# Tuning a minibinder against Stringent starvation protein B

The target is Stringent starvation protein B: MARGIDYGGMMHRAMQRLIAEVLETVAEEGLPGEHHFFITFDTRDSDVEMADWLRERYPEEMTIVIQHWFENLSVTPEGFHITLNFGNSPEPLYIPFDALRTFVDPSVEFGLRFENHEEDEDEPEAEEDEPQEPGEDGPKGSAEVVSLDKWRK

The starting binder is: SPELKRQYEEDKRDYEYYKRMLEEVDEEDLSEEEREEKRRLLKGMLDALQFPMDFFISKLKEEEEEESQ

Here is the predicted structure of the unmutated complex.
Amino acid sequence: MARGIDYGGMMHRAMQRLIAEVLETVAEEGLPGEHHFFITFDTRDSDVEMADWLRERYPEEMTIVIQHWFENLSVTPEGFHITLNFGNSPEPLYIPFDALRTFVDPSVEFGLRFENHEEDEDEPEAEEDEPQEPGEDGPKGSAEVVSLDKWRK
Amino acid sequence: SPELKRQYEEDKRDYEYYKRMLEEVDEEDLSEEEREEKRRLLKGMLDALQFPMDFFISKLKEEEEEESQ
């Protein structure tokens, strides 16, 4: 038990890498066919970079769509940069992969959901240091494929 | 332009589809937790689509005004 395999955390990181590879392909070659993405992320993550007015409108999470109009898509090992239009205003964003909550491509009925078991991660208070070691109470974070078949009915 | 109209109509079609799914969520045979998760995802997708739809409407209005000038 003290050295159990953290399948949840490993799956979480593997799915983040999958998303990074998808976005790298799109940055290099554009969106293939009818692919488009809805990405939901935690706006409270301290590494998220976005304009103050967007943070005020989306104080906990935000969903973006990558489809018709995007610029400057650029991927790093830790996250991605993209510019999207919001209300006729181009806004540069940086979204770390650790902030992702969902990634959905309806064109092929593919979806991923990330679960974090941490509370108040973005609040700098003592309660953030709750001692939940990975491997003792189950995985600290996980990812699962979301079934989209039920969405087409 | 025809391309702008097509892009707007595609986003509008998806928006209406997800909106209908959201309106029907309470009638689905799902647990309360599953229903809430689906509601959150659908609301986020609807909200995300609103921005490109507003952008395309604004651009289409600009095209009409320029042609009438």

All structures and effects on binding here are a model's predictions, not measurements.

## Round 1: E33->R/E34->R

The binder's E33 and E34, in its second helix, have no lasting contact with the target. Is turning both into arginine likely to hurt the interaction?

No, it is predicted to help, and both mutations are carried forward. R33 grazes the target's E115, and R34 forms a salt bridge with the target's E144, although it also sits near the like-charged R113. Positive charge probably suits these acidic neighbours, but neither mutation was tried alone.

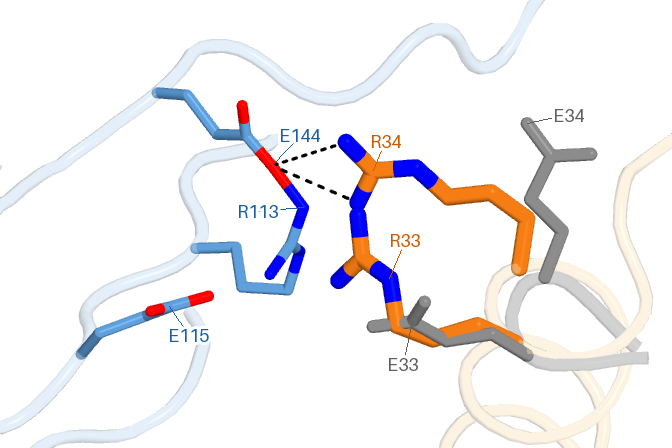
E33->R/E34->R beside the target's R113, E115 and E144, with old side chains in gray, new ones in orange and target residues in blue. Throughout, dashed lines are the polar contacts of just the one model drawn; some don't hold up in repeat predictions, and the text doesn't count them.

## Round 2: L4->N

L4, early in the binder's first helix, only brushes the target's W69. Does asparagine here make the binder less effective?

No, it is predicted to be about equally effective, so L4 stays. N4 has no steady contact with the target, which suggests that the leucine's light touch contributes little.

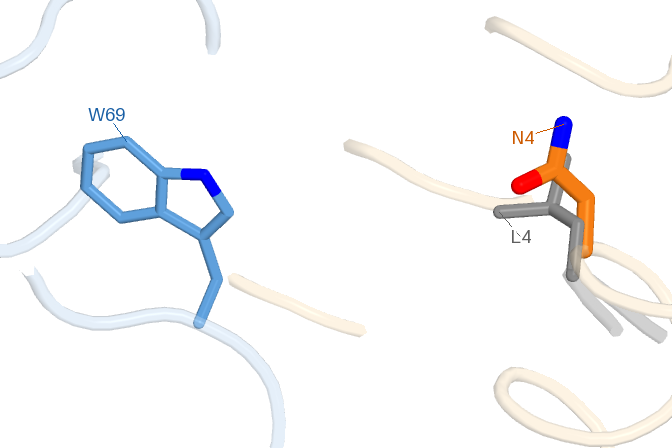
L4->N near the target's W69.

## Round 3: E37->N/M45->Y

In the binder's second helix, E37 forms a salt bridge with the target's R113 while lying near its E115, and M45 rests against the target's F38 and W151. After E37->N/M45->Y, how well does the design bind?

Probably less well than the best design so far, and the pair is dropped. N37 loses hold of the target. Y45 keeps the methionine's partners and adds the target's T63, but the binder's A48 loses contact with F38. The missing salt bridge or crowding by the tyrosine could be responsible.

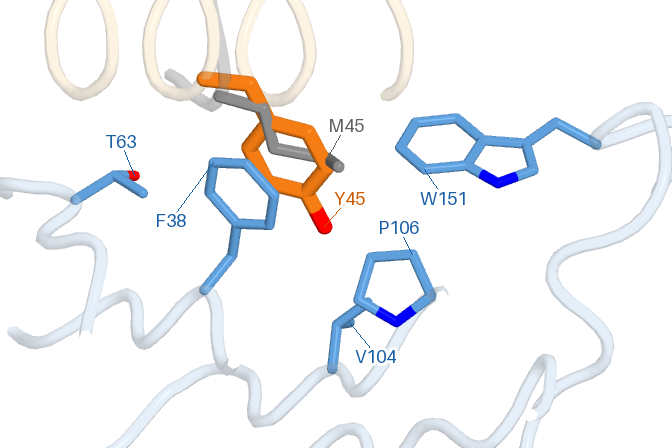
M45->Y among the target's F38, T63, V104, P106 and W151.

## Round 4: D14->F/L41->V

D14, in the binder's first helix, grazes the target's H36. L41, in the second, sits against the target's V104 and W151. Is D14->F/L41->V likely to harm binding?

Yes, the prediction is worse, so neither is kept. F14 settles against H36, and the binder's D11 gains a hydrogen bond to the target's Q67. However, V41 no longer reaches V104, and the binder's L42 loses W151. Looser hydrophobic packing may outweigh the gains, though F14 could share the blame.

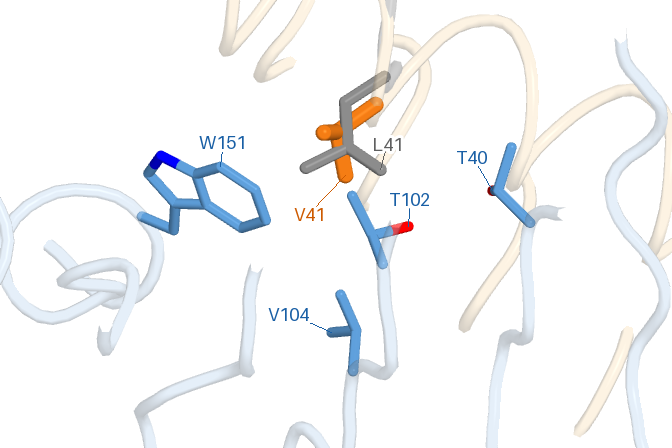
L41->V with the target's T40, T102, V104 and W151.

## Round 5: E37->Q/M45->P

The binder's E37 pairs with the target's R113, and its M45 lies against the target's F38 and W151. Does E37->Q/M45->P leave the binder less effective?

Yes, far less effective in the prediction, and the pair is discarded. Q37 hydrogen-bonds to the target's E144 and P45 still meets F38 and W151, but the binder shifts position. Despite some new contacts, its R40 loses a salt bridge to the target's E61, and its D11 a hydrogen bond to the target's H68. Proline cannot donate a backbone hydrogen bond and may distort the helix, although E37's salt bridge is gone as well.

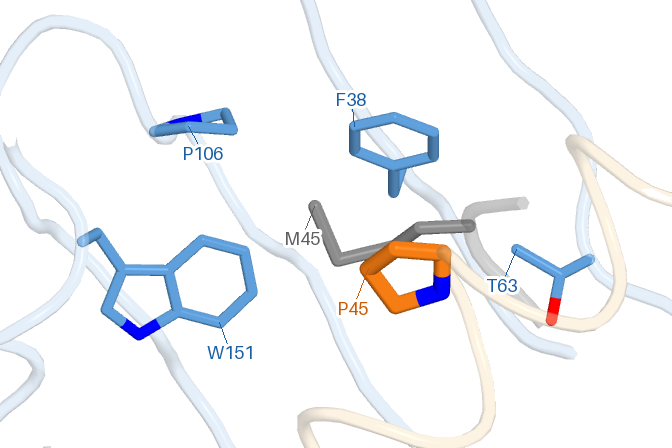
M45->P with the target's F38, T63, P106 and W151.

## Round 6: D11->Q

D11, in the binder's first helix, hydrogen-bonds to the target's loop residue H68. With glutamine there, how well does the design bind?

Probably less well, so D11 remains. Q11 leans against H68 and hydrogen-bonds to the target's Q67, while the binder's E10 takes over the bond to H68. These contacts do not explain the decline.

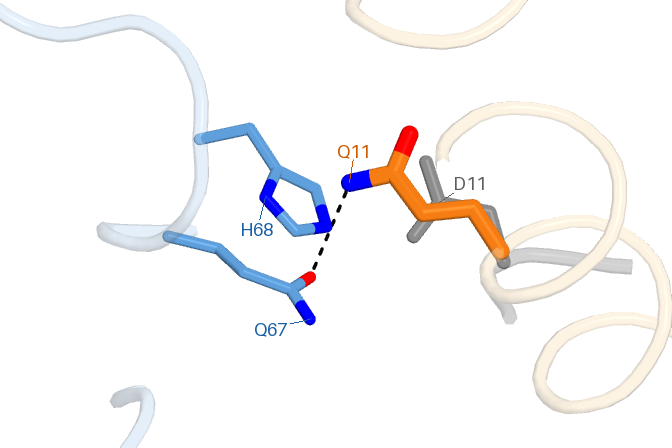
D11->Q beside the target's Q67 and H68.

## Round 7: L49->W

L49, in the binder's second helix, presses against F38 on a strand of the target. Would tryptophan here be expected to hurt the interaction?

Yes, predicted binding is far worse, and L49 is retained. W49 still touches F38, but the binder's Q7, Y18 and L42 lose contact with the target's H68, F38 and W151, respectively. Losses across both helices suggest that the large ring does not fit and pushes its surroundings apart.

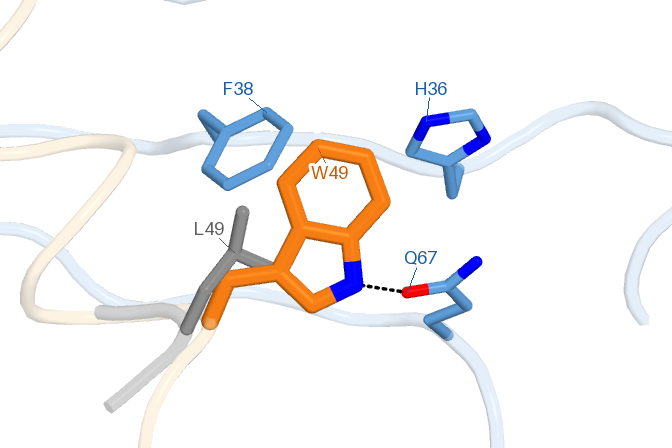
L49->W with the target's H36, F38 and Q67.

## Round 8: L41->A

The binder's L41 contacts both V104 and W151 of the target. Does trimming it to alanine make the binder less effective?

Yes, it is computed to be less effective, so the leucine stays. A41 keeps W151 but loses V104, as valine did in round 4. Here the mutation is alone, which strengthens the inference that a short side chain leaves this hydrophobic site underfilled.

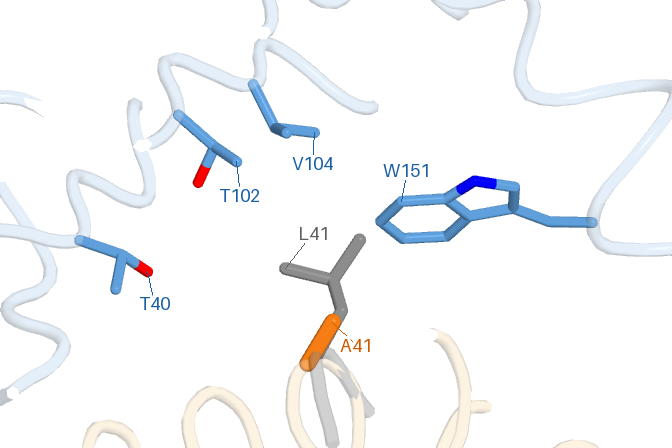
L41->A with the target's T40, T102, V104 and W151.

## Round 9: R13->K

R13, in the binder's first helix, lies against the target's K153, one positive charge beside another. After R13->K, how well does the design bind?

Probably about as well as before, and the mutation is not adopted. K13 makes no lasting target contact, while the binder's E37 nestles against the target's R113. Contact between R13 and K153 seems to matter little, perhaps because repulsion offsets the packing.

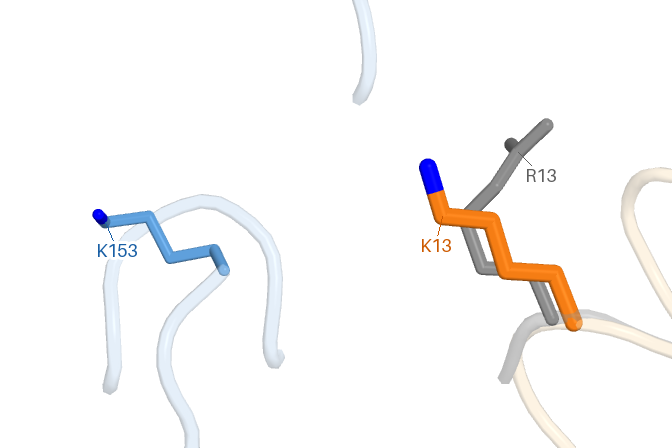
R13->K near the target's K153.

## Round 10: D47->N

D47, in the binder's second helix, forms a salt bridge with the target's R57 and both touches and hydrogen-bonds to the target's Y58. Is neutral asparagine likely to weaken the interaction?

No, the interaction probably stays about the same, and D47 is left in place. N47 merely skims Y58, with neither polar link intact. Such links may be worth little when water can satisfy the same groups.

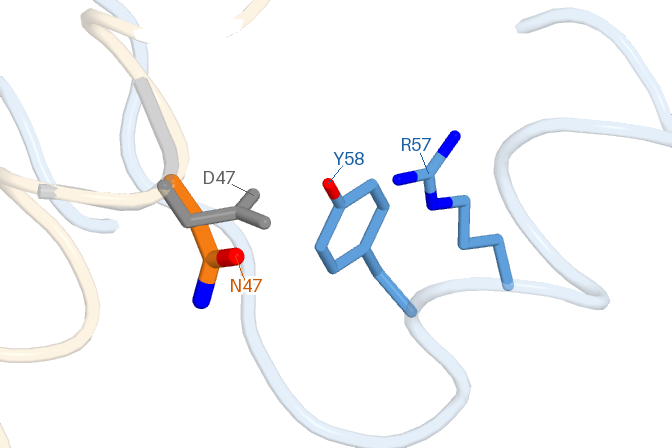
D47->N beside the target's R57 and Y58.

## Round 11: L41->M

The binder's L41 bridges the target's V104 and W151. Does the longer, more flexible methionine make the binder less effective?

Yes, predicted binding falls, and the mutation is set aside. M41 contacts W151 but misses V104, just as valine and alanine did. Length and hydrophobicity are apparently not enough, and leucine's branched shape may be what fits.

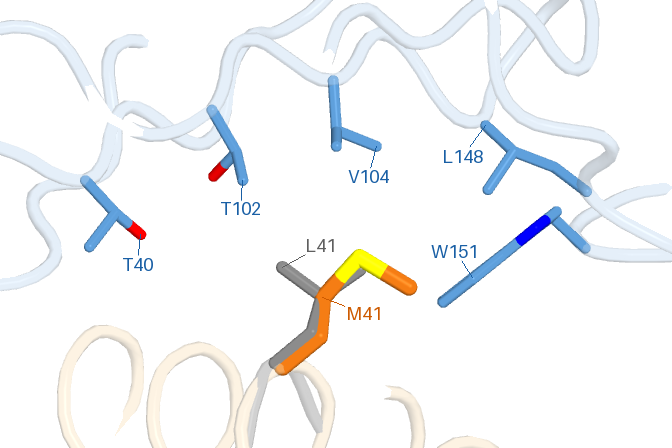
L41->M with the target's T40, T102, V104, L148 and W151.

## Round 12: Q7->W

Q7, in the binder's first helix, rests against the target's H68. With tryptophan in its place, how well does the design bind?

Probably better, and W7 joins the best design so far. It contacts both H68 and the neighbouring W69 of the target, and the hydrogen bond to H68 passes from the binder's D11 to its E10. A broad ring likely covers this aromatic loop better than glutamine can.

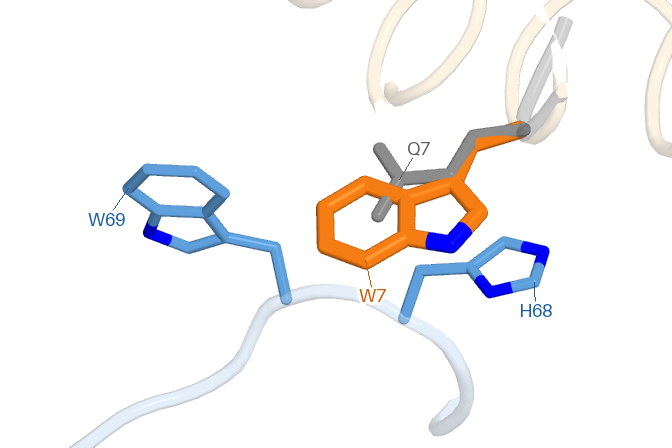
Q7->W beside the target's H68 and W69.

## Round 13: P2->A/M45->F

P2, at the start of the binder's first helix, has no steady target contact, while M45 sits against the target's F38 and W151. Is P2->A/M45->F likely to hurt?

No, predicted binding is about the same, and neither is carried forward. A2 also stays clear of the target. F45 keeps the methionine's partners and adds the target's V104, and the binder's L41 reaches the target's T102. An aromatic ring seems to fit here without clear benefit, so bulk alone is an unlikely explanation for round 3.

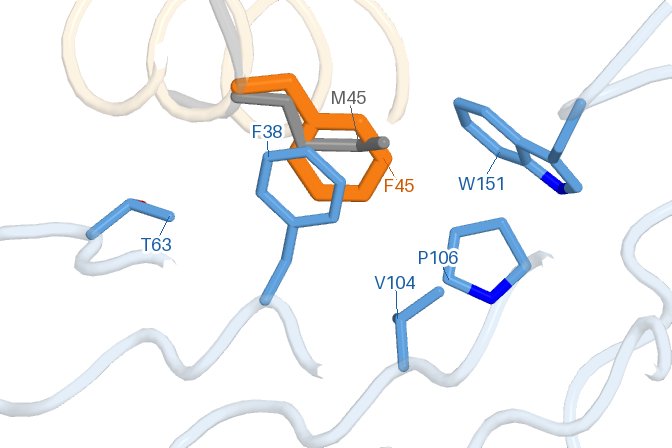
M45->F among the target's F38, T63, V104, P106 and W151.

## Round 14: M45->F/F55->G

The binder's M45 touches the target's F38 and W151, and F55, farther along the second helix, covers the target's W69, N85 and G87. Does M45->F/F55->G reduce the binder's effectiveness?

No, it is modelled as about equally effective, so the best design so far stands. F45 again adds the target's V104, while G55 only grazes the target's G87 and N88. The binder's W7 loses W69 and its P52 loses the target's V65, but its F51 gains a backbone hydrogen bond with G87. Either the ring at 55 is dispensable or the gains mask its loss.

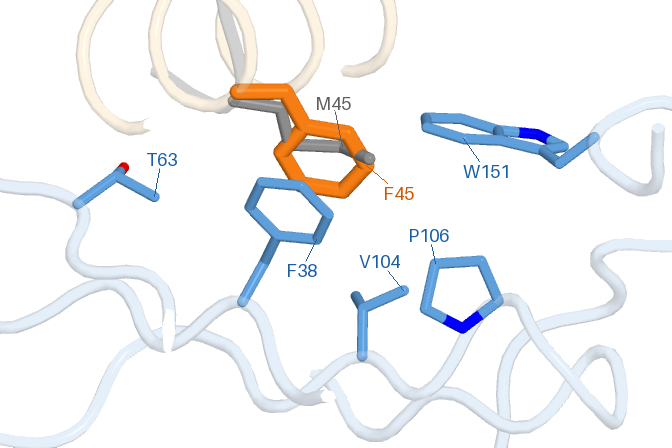
M45->F, one of this round's mutations, with the target's F38, T63, V104, P106 and W151.

## Round 15: Y18->E/R40->Q

Y18, in the binder's first helix, lies against the target's F38 and W151. R40, in the second, forms a salt bridge with the target's E61 and sits near its R101. After Y18->E/R40->Q, how well does the design bind?

Probably less well, and both original residues stay. E18 just brushes the target's P106, and Q40 has no lasting partner. Glutamate is a poor chemical match for the aromatic patch, but that cost cannot be separated from the lost salt bridge.

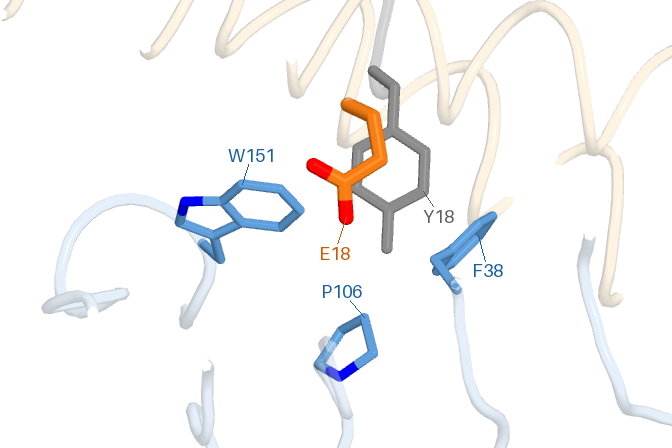
Y18->E with the target's F38, P106 and W151.

## Round 16: D14->N/F55->L

In the best design so far, the binder's D14 touches the target's K153 and forms a salt bridge with it, while F55 covers the target's W69, N85 and G87. Is D14->N/F55->L likely to impair binding?

No, binding probably stays about the same, and the pair is not kept. N14 gives up K153 and grazes the target's H36, while L55 retains W69 and N85. The binder's Y17 and K38 lose contacts with the target's tail, but its D11 and Y18 gain hydrogen bonds to the target's Q67 and H36, respectively. These shifts may cancel, and position 55 again looks tolerant.

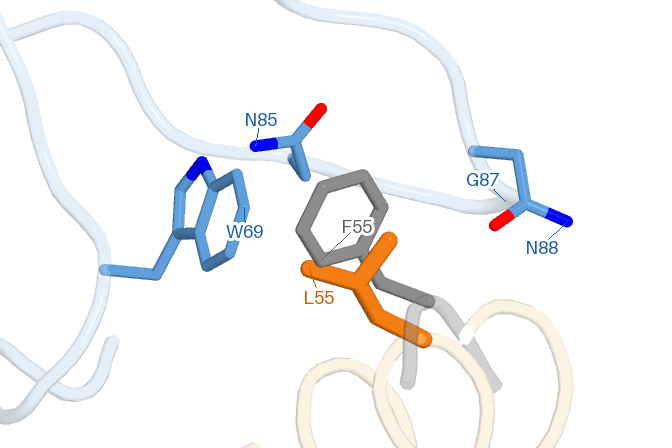
F55->L with the target's W69, N85, G87 and N88.

## Round 17: P52->A/K59->M

In the binder's second helix, P52 rests against the target's V65, and K59 has no steady target contact. Does P52->A/K59->M make the binder less effective?

No, it is predicted to be more effective, and both mutations are adopted. Neither new side chain holds a contact with the target, and the binder's A48 and F56 lose the target's T63 and W69, respectively. However, the binder's F51 gains a backbone hydrogen bond with the target's G87. Removing proline may let the helix sit more favorably, but that bond also appeared without a net gain in round 14, and M59 may contribute.

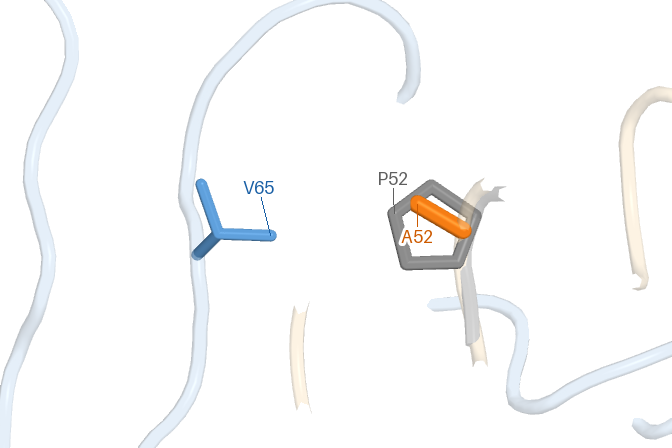
P52->A near the target's V65.

## Round 18: F51->M/S58->A

In the binder's second helix, F51 contacts the target's R57, Y58 and F86, with its backbone bonded to G87, and S58 skims the target's N88. After F51->M/S58->A, how well does the design bind?

Probably about as well as before, so the pair is not taken up. M51 keeps only F86, while A58 settles against N88. The binder's D47 regains its salt bridge with R57, and its D11 the hydrogen bond to the target's H68. These gains may compensate for the lost ring.

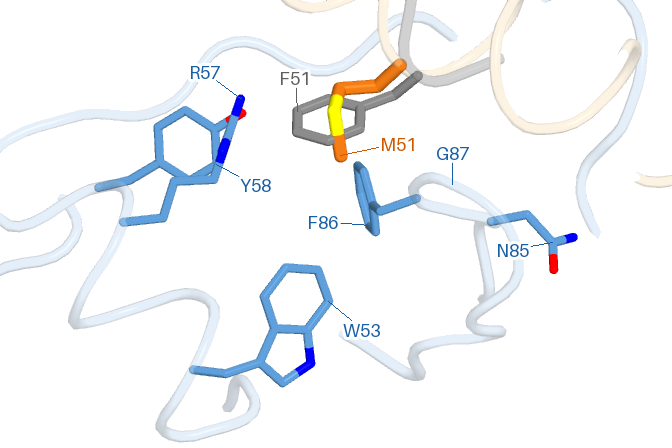
F51->M with the target's W53, R57, Y58, N85, F86 and G87.

## What this target wants from a binder

The best design overall comes from round 17 and carries Q7->W/E33->R/E34->R/P52->A/K59->M. It is predicted to bind far better than the starting design, with a confidently modelled interface.

Its sequence is: SPELKRWYEEDKRDYEYYKRMLEEVDEEDLSERRREEKRRLLKGMLDALQFAMDFFISMLKEEEEEESQ

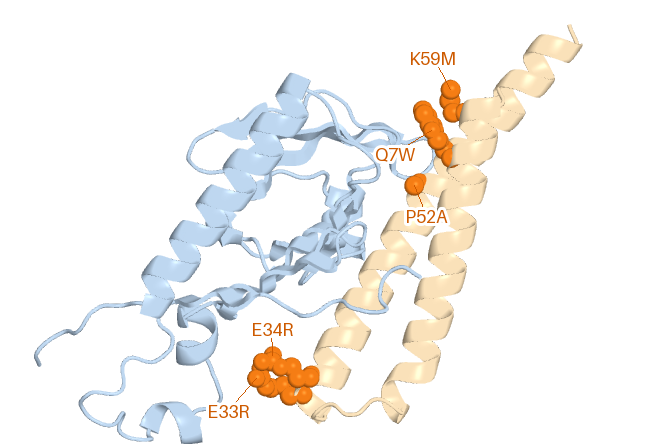
The final complex, with the target in pale blue, the binder in pale orange and side chains that differ from the start as orange spheres.

The predictions favor a closely fitted hydrophobic surface around the target's F38 and W151, supplied by the binder's Y17, Y18, M21, L41, L42, M45 and L49. Leucine is preferred at binder position 41, while 45 accepts methionine or phenylalanine. Along the target's H68 and W69 loop, tryptophan is favored at binder position 7 and aspartate over glutamine at 11.

Among the charged sites, the predictions favor arginines at binder positions 33 and 34, near the target's E115 and E144. The salt bridges from the binder's E37 to the target's R113 and from its R40 to the target's E61 look worth keeping, though neither was removed alone. Alanine at binder position 52 with methionine at 59 is favored as a pair. Binder positions 4, 13 and 47 tolerate the changes tried, as do 51 and 55 alongside other mutations.

The predictions argue against tryptophan at binder position 49 and against shorter or unbranched replacements for L41. They also suggest avoiding proline at 45 and negative charge at 18, although each was tried only together with the loss of a salt bridge.